The binder covers a face of a lipoate--protein ligase from a Thorarchaeota archaeon. This surface is made mostly of strands and their adjoining loops, with lysines and serines set among hydrophobic side chains. The binder is a nanobody (VHH) of 121 residues.

Target: MRHNAVEFPEVGIVHKSSYKVPGGKLIKVSLEVEDRQISRILITGDFFIHPESTLPEIEENLIGCTLDKDEITEVIQSSLDARNAYPVGFTASDMAHAILKAFD

Starting binder: QVQLQESGGGLEQPGGSLRLSCATSGVTFDIWETGWYRQAPGKQRELVATFVDDGVTNYADFVEGRFTISRDNAKNTVYLQMNGLRPEDTAVYYCHAEIFAAGSPRGEHYWGQGTQVTVSS

Computed backbone of the complex, before any changes:
């Protein structure tokens, strides 16, 4: 007997967090995960990064990362270093924490 | 269309209190986060407090426990109770909301017109 396969609709689950860094600024994260890897991420908040183009680069470089704090922190820090960037209100570790907080 | 309307601003003495209100209307999706930001003349807009739909609250460090954000779901209204007011709290206070449409990873941001808080020494 042939079964009718039920195709599950593609549902994007958006994980979100809002994290106020102690001594720093608010970081807000919205992300999607596919195959245990970040597939899309948007990072906002009331922090600053100079040059401002560093933030889209961080978002792009996080695509494909697993949900591992050390991996995420290193990608963020490397992105900041590559631009000689000047972040205000957070460290790479703070931002990684905000990203992983979306799964709490 | 989404509208945010602040009220409750005014003139106070140091140590006084004010309660700000932000009424929301026109919302067809769940509001993820509402909050208060402020802007003094010549300064950038800065976070005061947020209320996330899962019950999490965030406060800027300068609040130092003096302000409390709360939500009345029956009235679709978010409040900022401001106690222990100081002259440096003088600013225009803006209500903000971030709303996610179903399945969208991008939130839409909405701002009120602002309410003036003045604390004279």
């Amino acid at each position: 007997m042939r079964h009718n396969a039920v195709e599950f609709p593609e549902v994007g689950i958006v994980h979100k967090s809002s994290y106020k860094v102690p001594g720093g600024k608010l970081i807000k994260v919205s992300l999607e995960v596919e195959d245990r890897q970040i597939s899309r991420i948007l990072i906002t908040g009331d922090f600053f990064i100079h040059p401002e183009s560093t933030l889209p680069e961080i978002e792009e470089n996080l695509i494909g990362c697993t949900l591992d704090k050390d991996e995420i922190t290193e990608v963020i820090q490397s992105s900041l270093d590559a631009r000689n960037a000047y972040p205000v209100g957070f460290t790479a570790s703070d931002m990684a924490h905000a990203i992983l907080k979306a799964f709490d | 269309q989404v509208q945010l309307q602040e009220s409750g601003g005014g003139l106070e003495q140091p140590g006084g209190s004010l309660r700000l209100s932000c009424a929301t209307s026109g919302v067809t999706f769940d509001i993820w986060e509402t909050g208060w930001y402020r802007q003094a003349p010549g300064k950038q807009r800065e976070l005061v407090a947020t209320f996330v739909d899962d019950g999490v609250t965030n406060y800027a460090d300068f609040v130092e426990g003096r302000f409390t954000i709360s939500r009345d779901n029956a009235k679709n209204t978010v409040y900022l109770q401001m106690n222990g007011l100081r002259p440096e709290d003088t600013a225009v206070y803006y209500c903000h909301a971030e709303i996610f449409a179903a399945g969208s990873p991008r939130g839409e941001h909405y701002w009120g017109q602002g309410t003036q808080v003045t604390v004279s020494s």

Residues are numbered sequentially along each chain, not by an antibody scheme. All structures and effects of sequence changes here are computed, not measured. Each step makes one or two replacements in the incumbent, the best binder so far, and is judged against it.

## Step 1: Position 59

Is Tyr59 to Ile tolerated without loss of affinity?

Prediction: No, affinity falls sharply. The binder's Tyr59, in CDR2, only grazes the target's Lys20, yet the variant has no reliable pose. So light a contact does not explain the loss; the ring may support the nanobody's own structure.

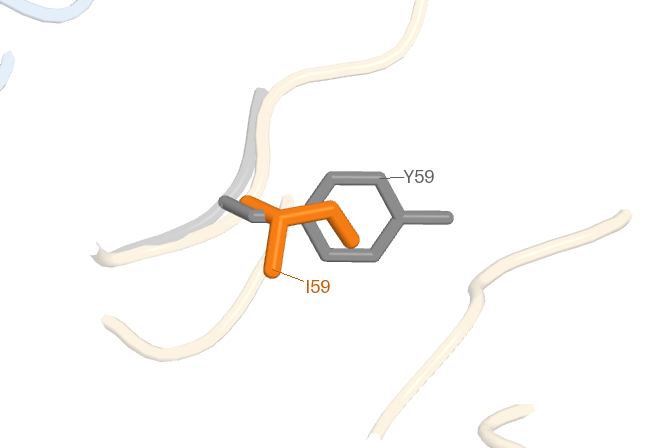
Tyr59 to Ile, overlaid on the earlier pose, with the old side chain gray, the new one orange, and no target residue (blue in other views) near enough to draw. Only one of the repeated predictions is pictured each time, with dashes for its possible hydrogen bonds; a bond that most other predictions lack is treated as absent in the text.

## Step 2: Positions 33 and 58

Could Glu33 to Ile with Asn58 to Gly boost binding?

Prediction: No, it likely reduces binding greatly. Glu33, in CDR1, forms a salt bridge with the target's Lys28, and Asn58, in CDR2, rests against the target's Lys20 and Leu26. Both hydrogen-bond to its Ser18. The replacements remove these polar groups and no convincing complex emerges, though their separate effects are unknown.

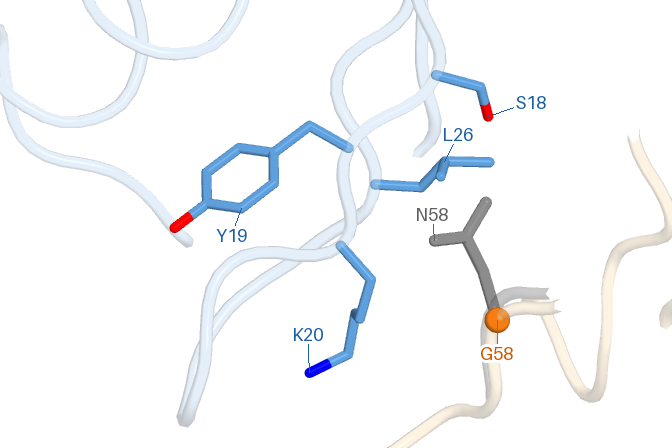
Asn58 to Gly, overlaid on the earlier pose, with target Ser18, Tyr19, Lys20 and Leu26.

## Step 3: Position 50

Is the effect of Thr50 to His on affinity positive, negative, or null?

Prediction: Strongly negative. Thr50, in CDR2, brushes the target's Ser18 and Leu26. With histidine the binder cannot be placed confidently, perhaps because the ring needs more room than this spot offers.

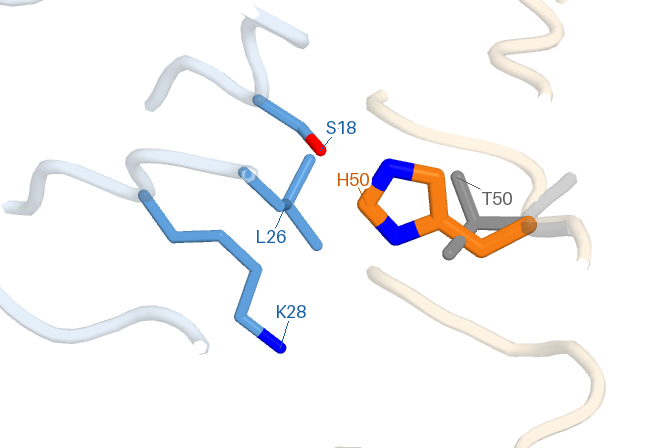
Thr50 to His, overlaid on the earlier pose, with target Ser18, Leu26 and Lys28.

## Step 4: Position 33

Does Glu33 to Leu strengthen or weaken the complex?

Prediction: It weakens it greatly, leaving no dependable pose. Leucine can neither pair with the charge of the target's Lys28 nor hydrogen-bond to its Ser18. Both hydrophobic replacements tried here fare badly, and this one acts alone, which suggests that the carboxylate matters.

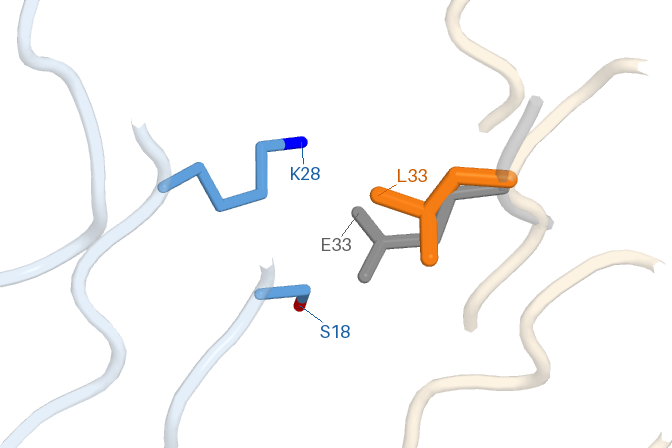
Glu33 to Leu, overlaid on the earlier pose, with target Ser18 and Lys28.

## Step 5: Position 100

Does the binder tolerate Phe100 to Arg?

Prediction: No, much affinity is lost. Phe100, in CDR3, lies against the target's Lys16 and Ser30, while the arginine variant finds no settled position. An aromatic ring can cover a lysine's hydrocarbon stem, whereas arginine probably brings like charges together.

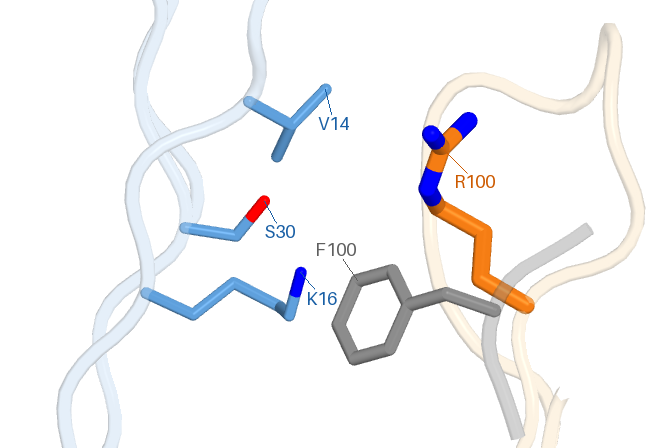
Phe100 to Arg, overlaid on the earlier pose, with target Val14, Lys16 and Ser30.

## Step 6: Positions 98 and 103

Could Glu98 to Gln with Gly103 to Asp improve binding?

Prediction: No, binding likely drops steeply, and the pose becomes uncertain. In CDR3, Glu98 makes a second salt bridge to the target's Lys28, which neutral glutamine cannot keep. Gly103 skims the target's Gly12 and Val14, where aspartate adds bulk and charge. Either change could be responsible.

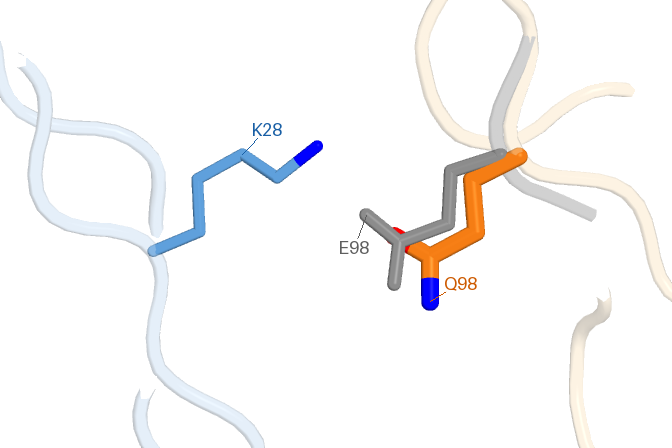
Glu98 to Gln, overlaid on the earlier pose, with target Lys28.

## Step 7: Positions 52 and 105

Is the effect of Val52 to Ile with Pro105 to Leu positive, negative, or null?

Prediction: Roughly null. In CDR2, Val52 hardly reaches the target's Ser18, whereas Ile52 packs against Ser18, Leu26 and Lys28. In CDR3, Pro105 sits on the target's Val14 and Arg40, with a backbone hydrogen bond to Ser30. Leu105 keeps that bond and covers Ser30, Leu31, Arg40, Ile41 and Leu42.

The pose shifts, however. The binder's Asn58 gains hydrogen bonds to the target's Lys20 and Asp46, but its Glu33 loses the bond to Ser18 and its Leu47 leaves Leu26. Gains and losses may cancel, and the starting design remains the incumbent.

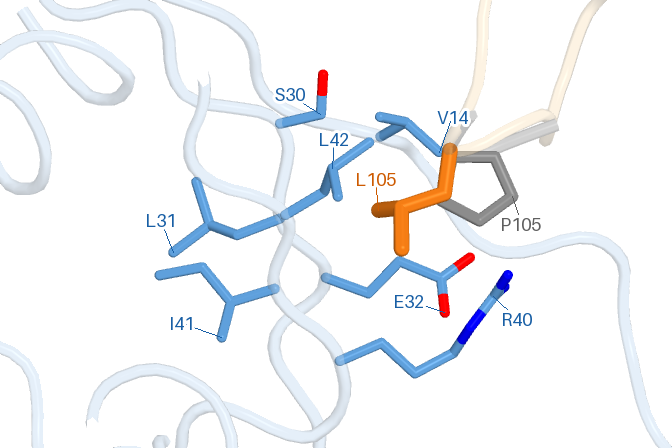
Pro105 to Leu, with target Val14, Ser30, Leu31, Glu32, Arg40, Ile41 and Leu42.

## Step 8: Position 104

Does Ser104 to Val strengthen or weaken the complex?

Prediction: It weakens it severely, with no trustworthy pose. Ser104 makes only glancing contact with the target's Val14, so the contacts offer little explanation. A branched side chain may disturb the shape of CDR3.

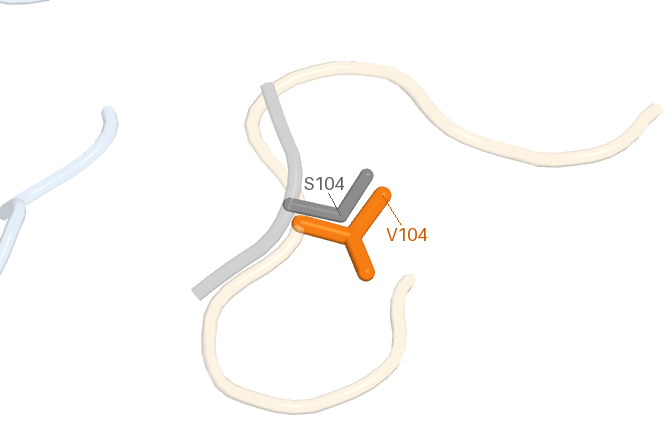
Ser104 to Val, overlaid on the earlier pose, with no target residue near enough to draw.

## Step 9: Position 105

Is Pro105 to Ile tolerated without loss of affinity?

Prediction: Yes, and affinity even improves. Ile105 keeps the backbone hydrogen bond to the target's Ser30 and trades proline's contact with Val14 for packing across Ser30, Leu31, Arg40 and Ile41. Isoleucine favors extended conformations, which may suit lying alongside a strand.

Elsewhere, the binder's Glu33 and Asn58 give up hydrogen bonds to the target's Ser18, while its Asp54 gains one and Asn58 bonds to Lys20. This variant becomes the incumbent.

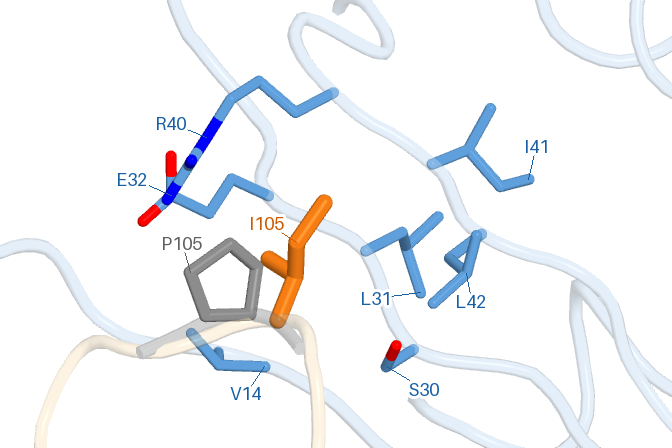
Pro105 to Ile, with target Val14, Ser30, Leu31, Glu32, Arg40, Ile41 and Leu42.

## Step 10: Position 52

Could Val52 to Thr boost binding?

Prediction: Yes, it likely does. In the incumbent, Val52 packs against the target's Ser18. Threonine, nearly the same shape, keeps that contact and adds a hydrogen bond to the serine, a plausible source of the gain. Thr52 is carried forward.

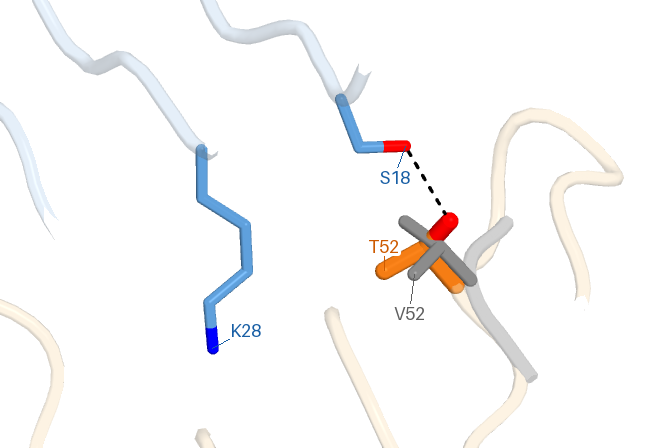
Val52 to Thr, with target Ser18 and Lys28.

## Step 11: Position 58

Is the effect of Asn58 to Thr positive, negative, or null?

Prediction: Negative. Asn58 now hydrogen-bonds to the target's Lys20 and Asp46 and packs against Lys20 and Leu26. Threonine retains only the packing on Lys20, probably because it lacks the amide's reach and bonding options.

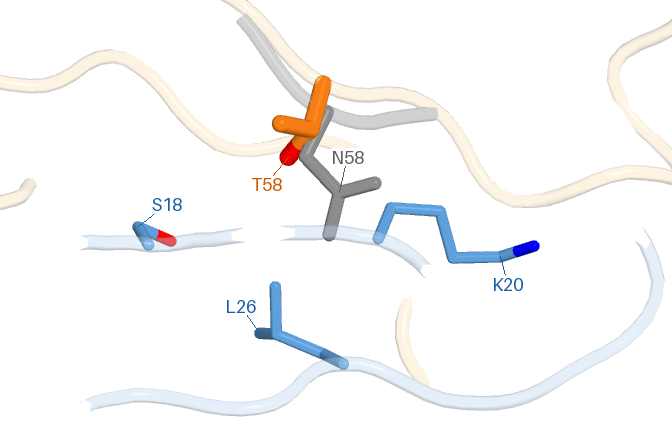
Asn58 to Thr, with the old binder overlaid on the new pose beside target Ser18, Lys20 and Leu26.

## Step 12: Position 58

Does Asn58 to His strengthen or weaken the complex?

Prediction: It weakens it greatly. Histidine touches the target's Ser18 and Lys20 and hydrogen-bonds to the Ser18 backbone, but gives up the bonds to Lys20 and Asp46 and the contact with Leu26. The ring seems a poor substitute for a compact amide.

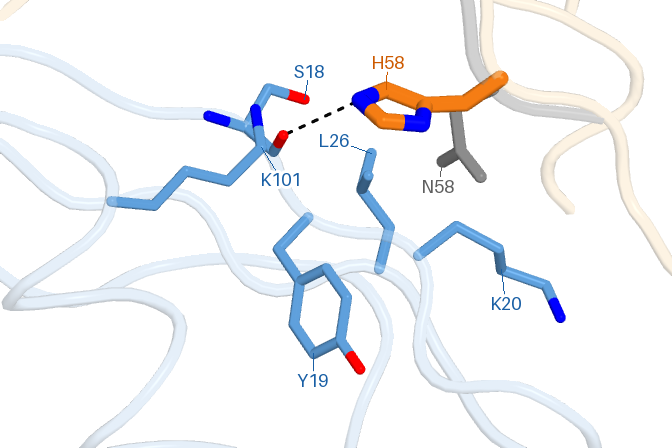
Asn58 to His, with the old binder overlaid on the new pose beside target Ser18, Tyr19, Lys20, Leu26 and Lys101.

## Step 13: Positions 99 and 109

Are Ile99 to Leu and His109 to Asn tolerated together?

Prediction: Yes, and affinity rises. Neither CDR3 position had a steady target contact, and afterward only Asn109 grazes the target's Lys28. The binder's Asn58 gains a hydrogen bond to the target's Ser18 backbone. The benefit may be indirect, through loop shape, and cannot be assigned to either replacement. Both enter the incumbent.

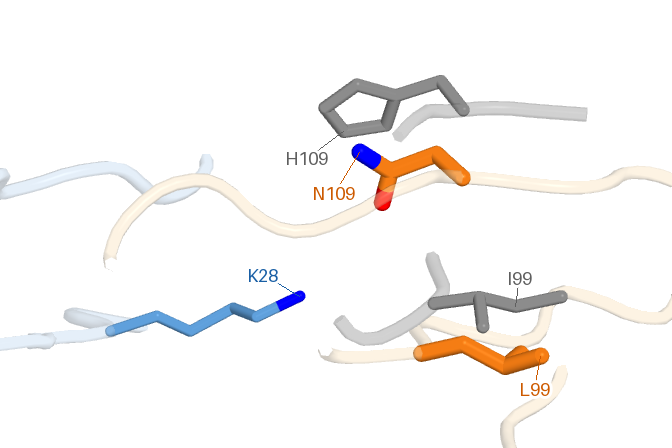
Ile99 to Leu and His109 to Asn, with target Lys28.

## Step 14: Position 106

Could Arg106 to Tyr boost binding?

Prediction: No, binding likely stays level. Both side chains pack against the target's Leu42, although the neighboring Ile105 loses its own contact with that leucine in the variant. This CDR3 position appears to supply surface more than charge. The incumbent keeps Arg106.

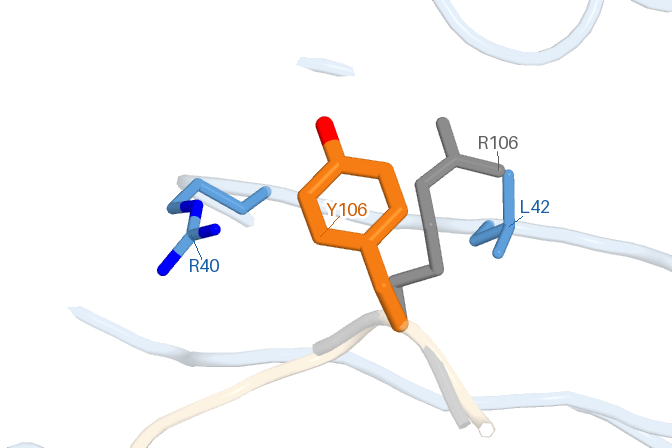
Arg106 to Tyr, with target Arg40 and Leu42.

## Step 15: Position 58

Is the effect of Asn58 to Ser positive, negative, or null?

Prediction: Negative. Asn58 here hydrogen-bonds to the target's Ser18 side chain and to the backbone of Ser18 and Lys20, while packing against Lys20 and Leu26. Serine, apparently too short, only brushes the last two. A new backbone hydrogen bond from the binder's Leu47 to the target's Asp46 does not compensate.

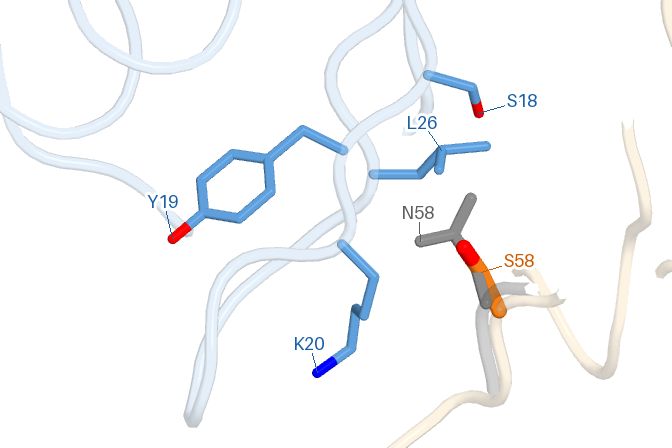
Asn58 to Ser, with target Ser18, Tyr19, Lys20 and Leu26.

## Step 16: Positions 58 and 105

Does Asn58 to Gln with Ile105 to Asp strengthen or weaken the complex?

Prediction: It weakens it drastically, and no credible pose remains. Glutamine's extra carbon may push the amide out of register with the target's Ser18 and Lys20. Aspartate puts a charge where Ile105 packed against the target's Leu31, Arg40, Ile41 and Leu42. Their contributions cannot be separated.

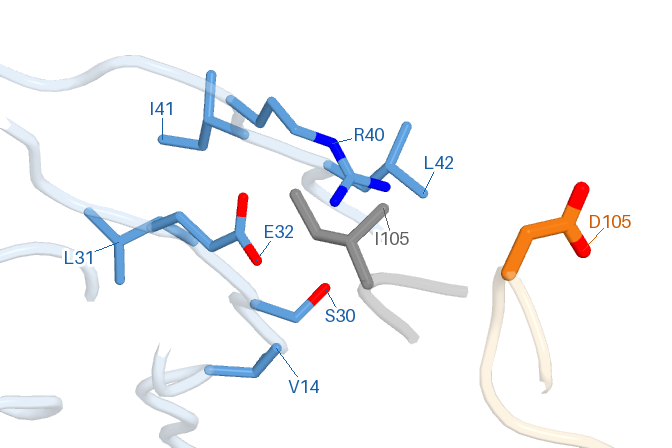
Ile105 to Asp, overlaid on the earlier pose, with target Val14, Ser30, Leu31, Glu32, Arg40, Ile41 and Leu42.

## Step 17: Position 103

Is Gly103 to Ser tolerated without loss of affinity?

Prediction: Yes, with affinity about unchanged. Both residues skim the target's Val11, Gly12, Val14, Glu32 and Arg40. A small side chain seems to fit without adding anything, and Gly103 stays.

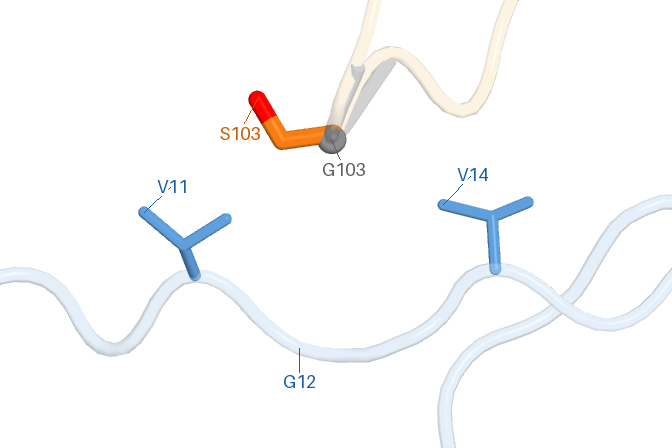
Gly103 to Ser, with target Val11, Gly12 and Val14.

## The final design

The best design comes from step 13 and carries Val52 to Thr, Ile99 to Leu, Pro105 to Ile and His109 to Asn. It has a confidently modelled interface and is predicted to bind far better than the start.

Final binder: QVQLQESGGGLEQPGGSLRLSCATSGVTFDIWETGWYRQAPGKQRELVATFTDDGVTNYADFVEGRFTISRDNAKNTVYLQMNGLRPEDTAVYYCHAELFAAGSIRGENYWGQGTQVTVSS

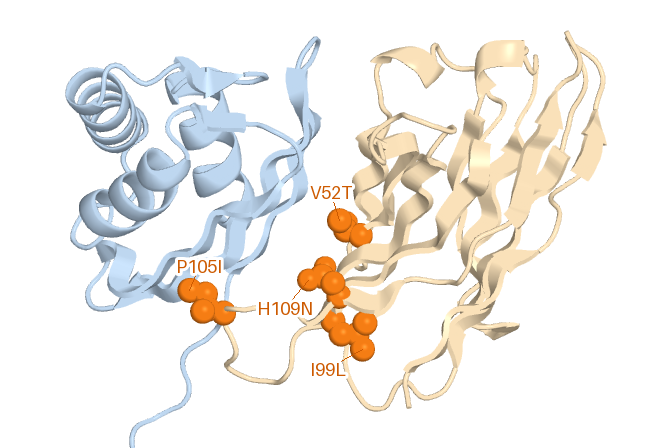
The final complex, with the target pale blue, the binder pale orange and the changed side chains as orange spheres.

## What this target wants

The predictions favor acidic side chains facing the target's lysines: the binder's Glu33 and Glu98 pair with Lys28, and its Asp61, never varied, pairs with Lys20. Around the target's Ser18 they favor compact polar groups, namely Thr52 and especially Asn58, which outperforms threonine, histidine and serine.

Packing comes from the binder's Trp32 and Phe100 over the target's Lys16, Leu47 on Leu26, and Ile105 along Leu31, Arg40, Ile41 and Leu42, with its backbone bonded to Ser30. Position 106 accepts arginine or tyrosine, and 103 accepts glycine or serine. Leu99 and Asn109 are favored as a pair.

The predictions argue against a hydrophobic residue at 33, a positive charge at 100 and, less certainly because they came with other replacements, removing the charge at 98 or placing aspartate at 103 or 105. Light contact does not make a position free to change: single replacements of Thr50, Tyr59 and Ser104 each bring a large predicted loss.